The target was a replication protein from Sporosarcina, possibly a single domain of it: MYLLLDEPSFTVQTTIVMEIGFNEAFLLQHLHYRSLISTNKRDGYTWVYKTYEDWKEEIPFWSLNKIRRTIYSLESQGYLISNSSYNKMKIDRTKWYRVDYTKPIFLTQNGTLDVSN

The starting design was an 82-residue minibinder: SEEAERLIREYGLNGTIAETKAGEYLLTVDHRGITIYVNYDPKDKRDGEPAIPQVYASRPISEELIEALKDLMRRLLRIVMQ

Structure prediction before any mutation:
Amino acid sequence: MYLLLDEPSFTVQTTIVMEIGFNEAFLLQHLHYRSLISTNKRDGYTWVYKTYEDWKEEIPFWSLNKIRRTIYSLESQGYLISNSSYNKMKIDRTKWYRVDYTKPIFLTQNGTLDVSN
Amino acid sequence: SEEAERLIREYGLNGTIAETKAGEYLLTVDHRGITIYVNYDPKDKRDGEPAIPQVYASRPISEELIEALKDLMRRLLRIVMQ
Repeated sequence: MYLLLDEPSFTVQTTIVMEIGFNEAFLLQHLHYRSLISTNKRDGYTWVYKTYEDWKEEIPFWSLNKIRRTIYSLESQGYLISNSSYNKMKIDRTKWYRVDYTKPIFLTQNGTLDVSN
Repeated sequence: SEEAERLIREYGLNGTIAETKAGEYLLTVDHRGITIYVNYDPKDKRDGEPAIPQVYASRPISEELIEALKDLMRRLLRIVMQ
């Protein structure tokens, strides 16, 4: 298996990091990548559903508390929208997540390249 | 700060440290073509212990370098945090 050990790679964009935080940029980028392959469409949006256990499995080097705080921070700033109303059962702890691509920082980026390697 | 820049060079590294709007402190290092971030989030406390810096690298780096970066970051934080 040559996954992350052989070629670990991640991308965060400096403009986003400085504006919203490194943890926030990291998780938002991860959510964006998951959104690109998701087929879960509701109310005109593409969603990614997962439990906190799923988040922990995907970001195992973060504590659950750090994951929760980062998601809350992104929601508070309006970058991440979550929803549990699509669940069939109330006991289902799955949440549905999406990035709000209408945030001004994303619109400006299309016209100005900000590359930080 | 010149003091922080001097300390980074003392470790033989090329980088910068800055505070983000989220109140995190980010050390960014370019070392032999590898981009490394060392992030300190004061809110990331674990089981009553203080928050610790986390190291993120674009490619694998040695455990020795990871520990040096953590040590550097702790010293930098004493300079840049009020």

The site centred on the target's Phe22, near Phe10, Phe26, Phe61 and Trp62. Val17 and Met18 offered more nonpolar surface, while Asn23, Lys66 and Arg69 supplied polar partners. The binder faced this site with four strands and their loops. All structures and binding outcomes here were computed, and none was measured.

## Round 1: positions 56 and 60

Tyr56 to Trp and Pro60 to Glu were together expected to hurt badly. The binder's Tyr56, on strand 4, had nestled among the target's Phe10, Phe22, Phe26 and Phe61 and hydrogen-bonded to Trp62, while loop residue Pro60 had no lasting contact. The variant could not be placed reliably, perhaps because tryptophan is bulkier and lacks the hydroxyl.

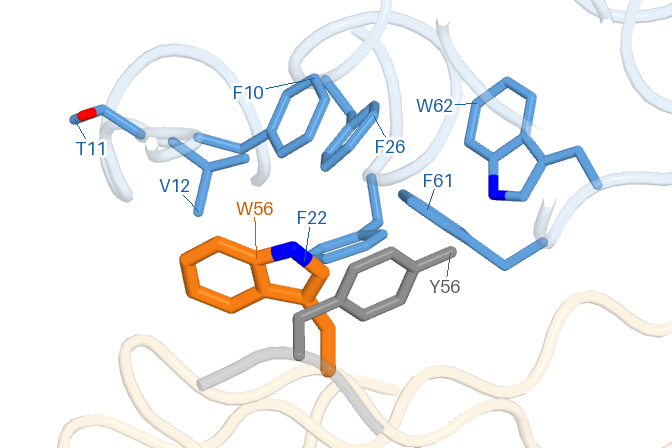
Tyr56 to Trp near target Phe22, Phe26 and Trp62, with the old side chain gray, the new one orange and target residues blue. The close-ups each come from a single predicted structure, whose polar contacts are dashed; some don't hold up in repeat predictions, and the text doesn't count them.

## Round 2: positions 39 and 51

Asn39 to Val with Ala51 to Pro was expected to help greatly, and became the baseline. On strand 3, valine gave up asparagine's hydrogen bond to target Asn23 but stayed against Phe22. Loop position 51 had no regular contact either way. The binder shifted: its Glu24 met target Phe22, its Leu26 left that ring, and its Tyr37 hydrogen-bonded to target Thr14. Valine suits both a strand and an aromatic neighbour, though proline may also have contributed by stiffening the loop.

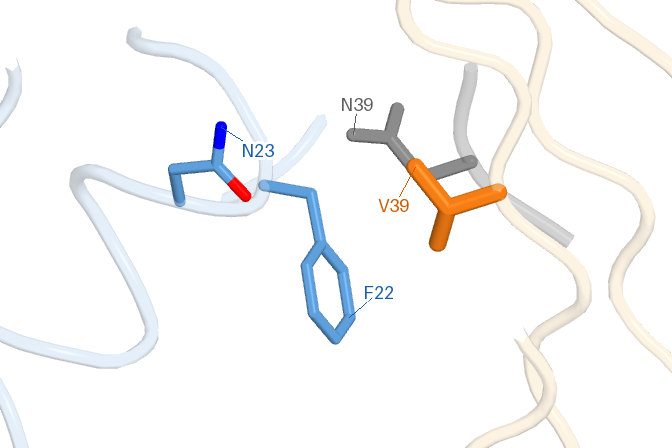
Asn39 to Val beside target Phe22 and Asn23.

## Round 3: positions 33 and 41

A large loss was predicted for Gly33 to Tyr with Asp41 to Ser, both in loops. Gly33 had made no consistent contact, whereas Asp41 had hydrogen-bonded to target Asn23. No dependable binding position emerged. Serine may have been too short to reach, or the loop may have needed glycine's flexibility.

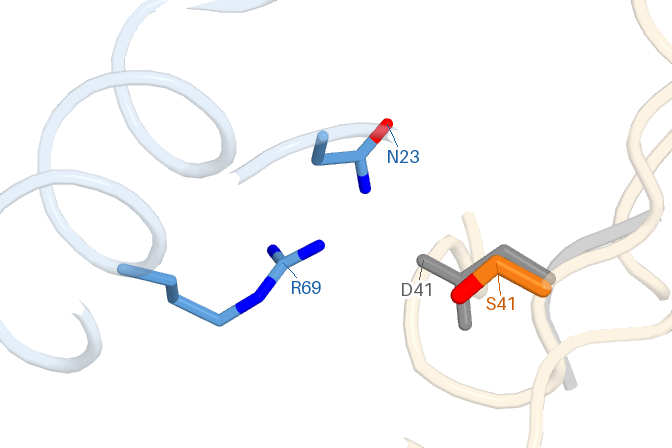
Asp41 to Ser near target Asn23 and Arg69.

## Round 4: positions 52 and 56

Ile52 to Leu and Tyr56 to Phe were expected to hurt severely. The complex became uncertain. Loop residue Ile52 had not engaged the target steadily, so suspicion fell on Tyr56: phenylalanine keeps the ring that lay against target Phe22 and Phe26, but has no hydroxyl for Trp62.

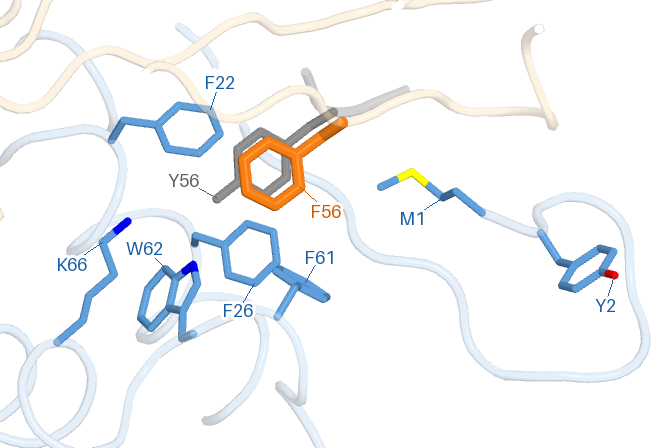
Tyr56 to Phe among target Phe22, Phe26, Phe61 and Trp62.

## Round 5: positions 56 and 57

Pairing Tyr56 to Leu with Ala57 to Phe was expected to do great harm. Leucine removed both ring and hydroxyl, while the next residue on strand 4, which had only grazed target Leu3, became much larger. Either could explain why the binder found no convincing placement.

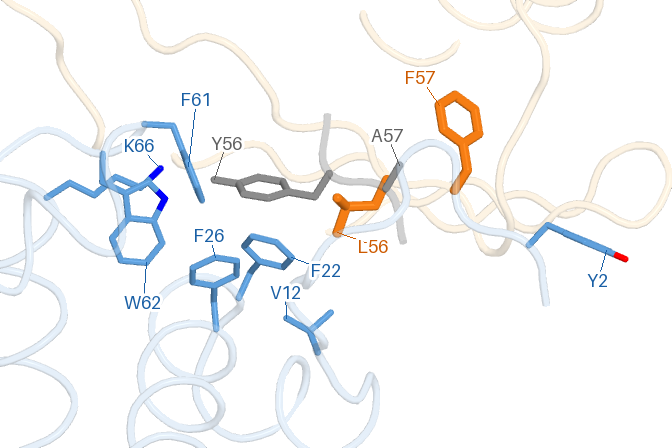
Tyr56 to Leu and Ala57 to Phe near target Tyr2, Phe22, Phe26 and Trp62.

## Round 6: positions 28 and 43

Thr28 to Ile and Lys43 to Tyr were expected to help, and both were carried forward. Position 28, on strand 2, traded a glancing contact with target Thr14 for one with Met18. Loop residue Lys43 had merely brushed target Arg69, but tyrosine lay against it. An aromatic ring is plausibly a better neighbour for arginine than another positive charge. The binder's Thr20 also reached target Gly21, and its Leu26 returned to Phe22.

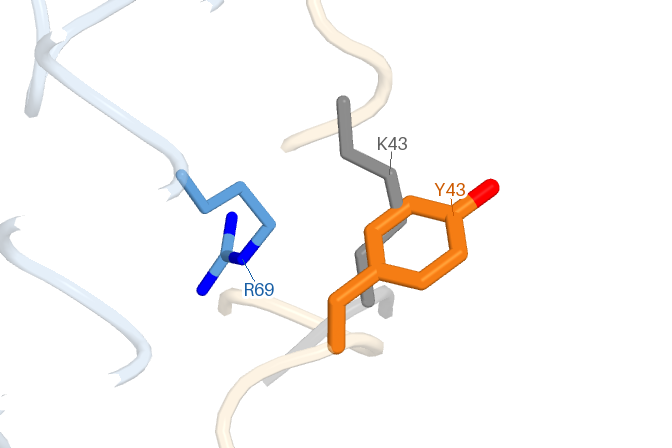
Lys43 to Tyr beside target Arg69.

## Round 7: positions 24 and 37

Glu24 to Ile with Tyr37 to Phe was expected to hurt heavily. The binder's Glu24, on strand 2, had rested on target Gly21 and Phe22, hydrogen-bonding to the backbone of Phe22 and Asn23 and to the Asn23 side chain. Tyr37, on strand 3, had touched target Phe22 and bonded to Thr14. Neither replacement offers side-chain hydrogen bonds, and the variant had no reliable placement.

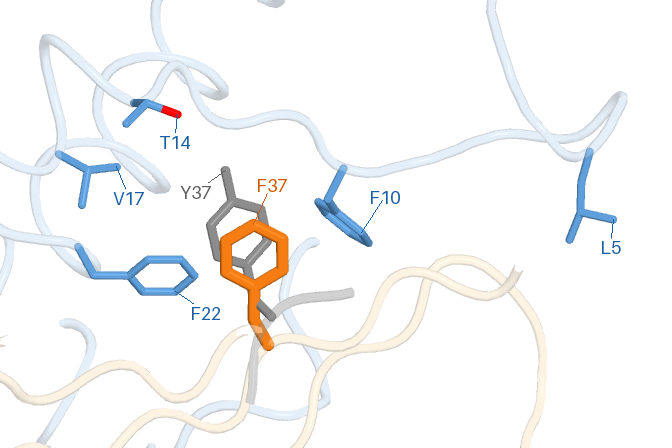
Tyr37 to Phe near target Thr14, Val17 and Phe22.

## Round 8: positions 37 and 57

For Tyr37 to Met with Ala57 to Phe, the prediction was a steep decline. In this baseline, the binder's Ala57 formed backbone hydrogen bonds with target Leu3 and Leu5, pairing strand 4 with the target's N-terminal segment. Phenylalanine might have crowded that pairing, while methionine removed the ring beside target Phe22 and the hydroxyl for Thr14. The model was too uncertain to distinguish these explanations.

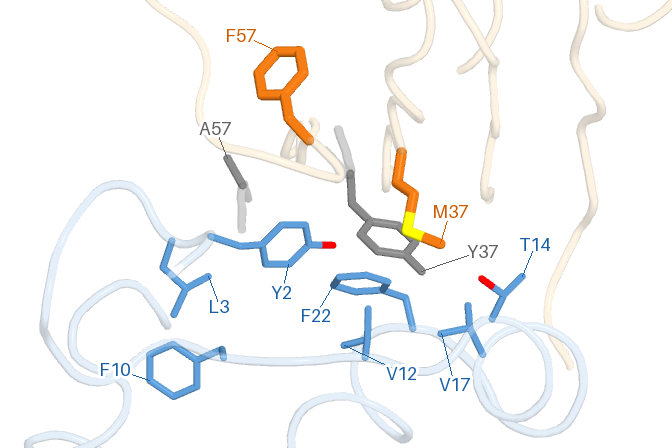
Tyr37 to Met and Ala57 to Phe near target Leu3, Thr14 and Phe22.

## Round 9: positions 56 and 66

Tyr56 to Arg and Ile66 to Trp were expected to hurt considerably. Arginine put a charge where tyrosine had lain among target Leu3, Leu5, Phe22 and Phe26, and tryptophan enlarged a helix 2 residue resting on target Tyr2. No trustworthy complex resulted, possibly because burying a charge is costly.

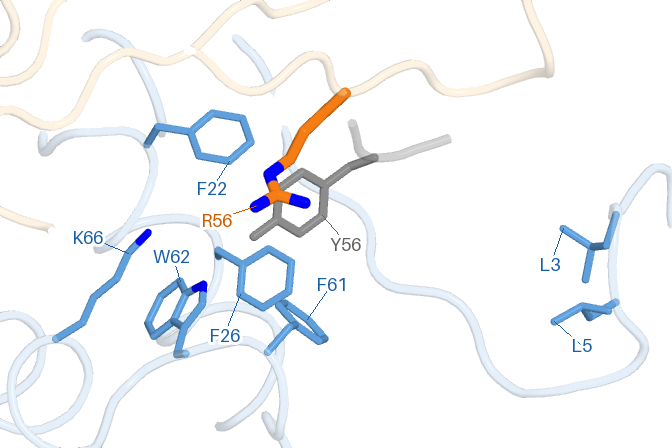
Tyr56 to Arg among target Leu3, Leu5, Phe22, Phe26 and Trp62.

## Round 10: positions 37 and 52

Tyr37 to Phe with Ile52 to Phe was expected to make little difference, so the baseline stood. Phe37 lost the bond to target Thr14 but stayed against Phe22. Position 52 still made no lasting contact, and the binder's Asp44 gained a hydrogen bond to target Ser63. The Tyr37 hydroxyl thus seemed dispensable, which pointed to Glu24 to Ile as the likelier problem in round 7.

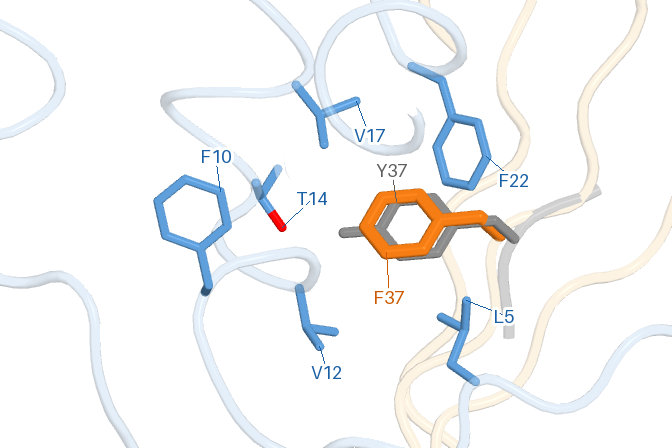
Tyr37 to Phe near target Leu5, Thr14 and Phe22.

## Round 11: positions 24 and 56

Glu24 to Ser and Tyr56 to Phe were expected to hurt sharply. Serine was probably too short for glutamate's bonds to target Phe22 and Asn23, and phenylalanine again lacked the hydroxyl for Trp62. The binder's position could not be established.

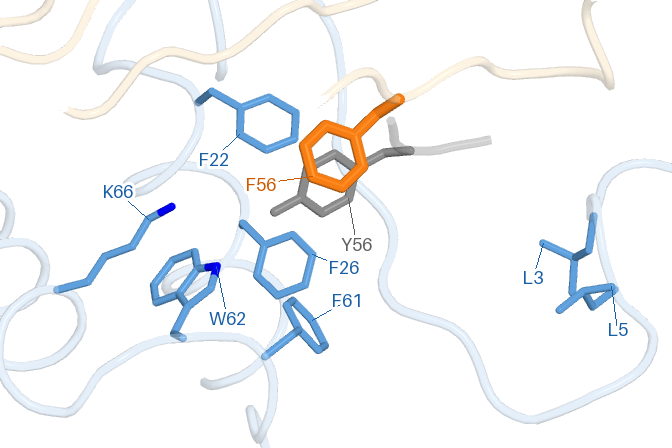
Tyr56 to Phe near target Leu3, Leu5, Phe22 and Trp62.

## Round 12: positions 19 and 46

Glu19 to Leu with Arg46 to Lys brought a large predicted setback. Position 19, on strand 1, only skimmed target Met18 in either form. Loop residue Arg46 had hydrogen-bonded to the backbone of target Phe61, a contact the shorter lysine did not keep. The binder's Ala18 and Thr20 also lost their hold on target Met18, as did the Lys21 backbone, suggesting a disturbance along strand 1.

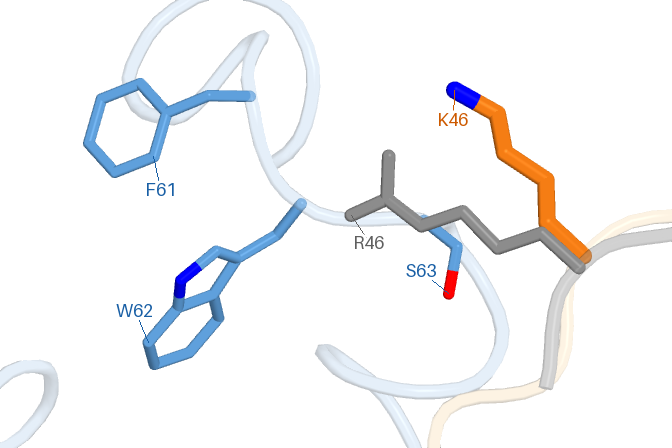
Arg46 to Lys near target Phe61, Trp62 and Ser63.

## Round 13: positions 60 and 70

Pro60 to Glu and Lys70 to Arg were expected to leave binding about the same, and were not kept. Glutamate lay against target Leu4, as proline had in this baseline. On helix 2, arginine turned a faint contact with target Met1 into a backbone hydrogen bond, without evident benefit. Tolerance of Glu60 here made Trp56 the stronger suspect in round 1.

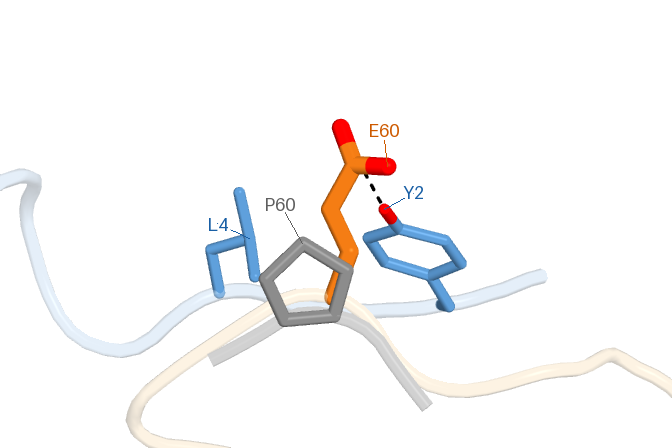
Pro60 to Glu beside target Tyr2 and Leu4.

## Round 14: positions 24 and 57

Glu24 to Val and Ala57 to Leu were expected to hurt a great deal. Valine lost glutamate's hydrogen bonds and only brushed target Asn23. Leu57 no longer paired with target Leu3 and Leu5, instead grazing Phe10, and contacts with target Met18 fell away too. New bonds from the binder's Asp41 to target Lys66 and from its Asp44 to Ser63 apparently could not compensate.

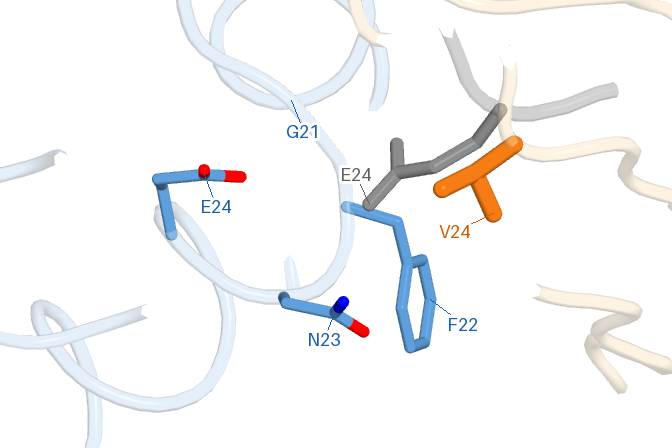
Glu24 to Val near target Gly21, Phe22, Asn23 and Glu24.

## Round 15: positions 35 and 58

Thr35 to Lys with Ser58 to Thr was expected to help, giving a new baseline. On strand 3, Thr35 had scarcely reached target Thr11, whereas the longer lysine hydrogen-bonded to Thr14. Loop position 58 went from skimming target Leu4 and Leu5 to resting against Glu7. Both turned marginal contacts into firmer ones, so either may have contributed.

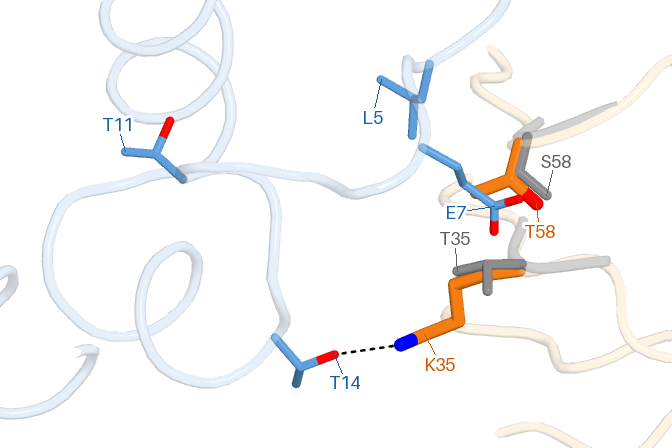
Ser58 to Thr and Thr35 to Lys near target Leu5, Glu7, Thr11 and Thr14.

## Round 16: positions 22 and 44

Ala22 to Ser and Asp44 to His, both in loops, were expected to hurt substantially. Serine kept alanine's light contacts with target Ile20, Gly21 and Glu24. Histidine lost aspartate's salt bridge to target Lys66, and the binder's Val55 came away from target Tyr2 and Leu3. The binder's Asp41 and Asp47 took up contacts with that lysine, but seemingly did not make up the loss.

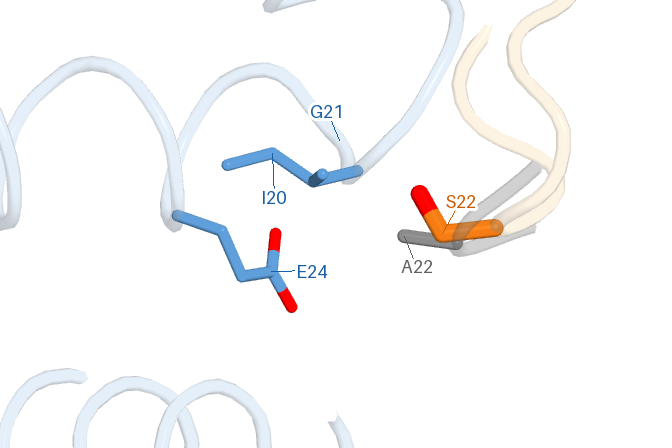
Ala22 to Ser near target Ile20, Gly21 and Glu24.

## Round 17: positions 18 and 59

A major drop was predicted for Ala18 to Asp with Arg59 to Ala. On strand 1, aspartate still touched target Met18, but the binder's Thr20 left target Val17 and Met18, and its Lys21 lost the backbone bond to Met18. A carboxylate probably suited this nonpolar patch poorly. Loop position 59 also lost its slight contacts with target Tyr2 and Leu4.

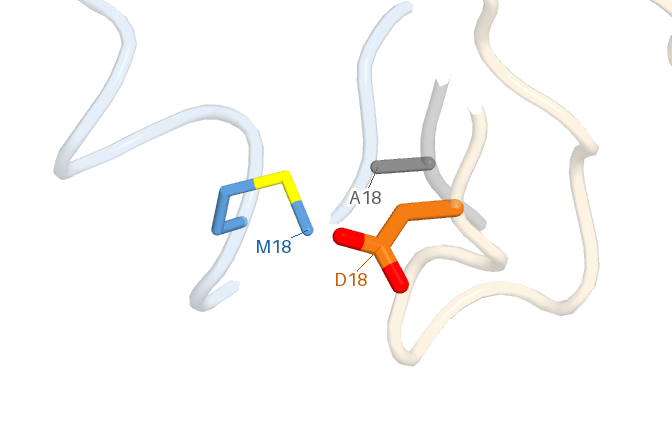
Ala18 to Asp beside target Met18.

## Round 18: positions 24 and 57

Glu24 to Asn with Ala57 to Val was expected to hurt badly. Asparagine can hydrogen-bond but lacks glutamate's reach and charge, and valine added bulk where strand 4 paired with target Leu3 and Leu5. Either might explain the lack of a credible binding position.

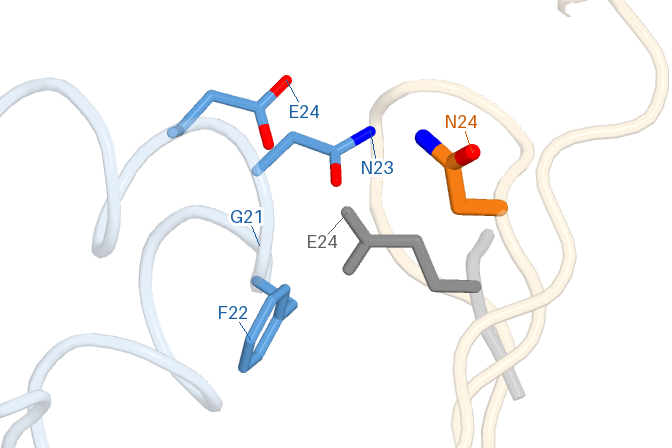
Glu24 to Asn near target Gly21, Phe22, Asn23 and Glu24.

## What the target wants

The best design came from round 15 and combined Thr28 to Ile, Thr35 to Lys, Asn39 to Val, Lys43 to Tyr, Ala51 to Pro and Ser58 to Thr. It had a confidently modelled interface and was predicted to bind far better than the starting design: SEEAERLIREYGLNGTIAETKAGEYLLIVDHRGIKIYVVYDPYDKRDGEPPIPQVYATRPISEELIEALKDLMRRLLRIVMQ

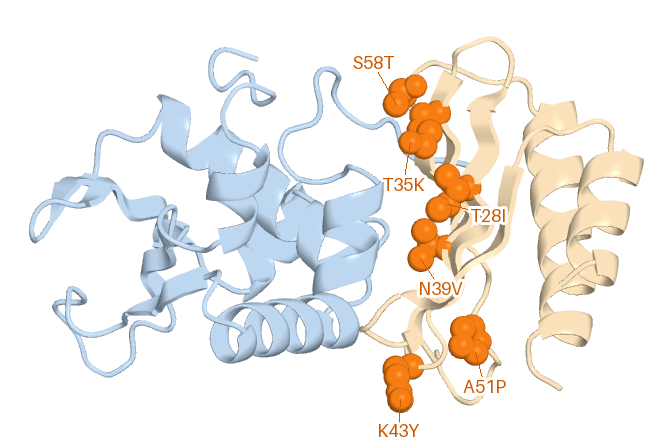
The final complex, with the target pale blue, the binder pale orange and side chains differing from the start as orange spheres.

The predictions favoured surrounding target Phe22 with nonpolar side chains: the binder's Leu26, Val39, an aromatic ring at 37, and Tyr56, which also bonded to target Trp62. They favoured glutamate at binder position 24 for the backbone of target Phe22 and Asn23, despite the like charge of target Glu24 nearby. Alanine at 57 suited the backbone pairing with target Leu3 and Leu5. Every variant changing 24, 56 or 57 fared far worse, although no substitution was tested alone.

Around that core, the preferred binder had Ala18 and Thr20 against target Met18, Lys35 reaching Thr14, Thr58 against Glu7, and Arg46 bonding to the Phe61 backbone. Its Asp41 and Tyr43 met target Arg69, and its Asp44 met Lys66. The predictions argued against a negative charge at 18, extra bulk at 57, and giving up the carboxylates at 24, 41 and 44 or the hydroxyl at 56.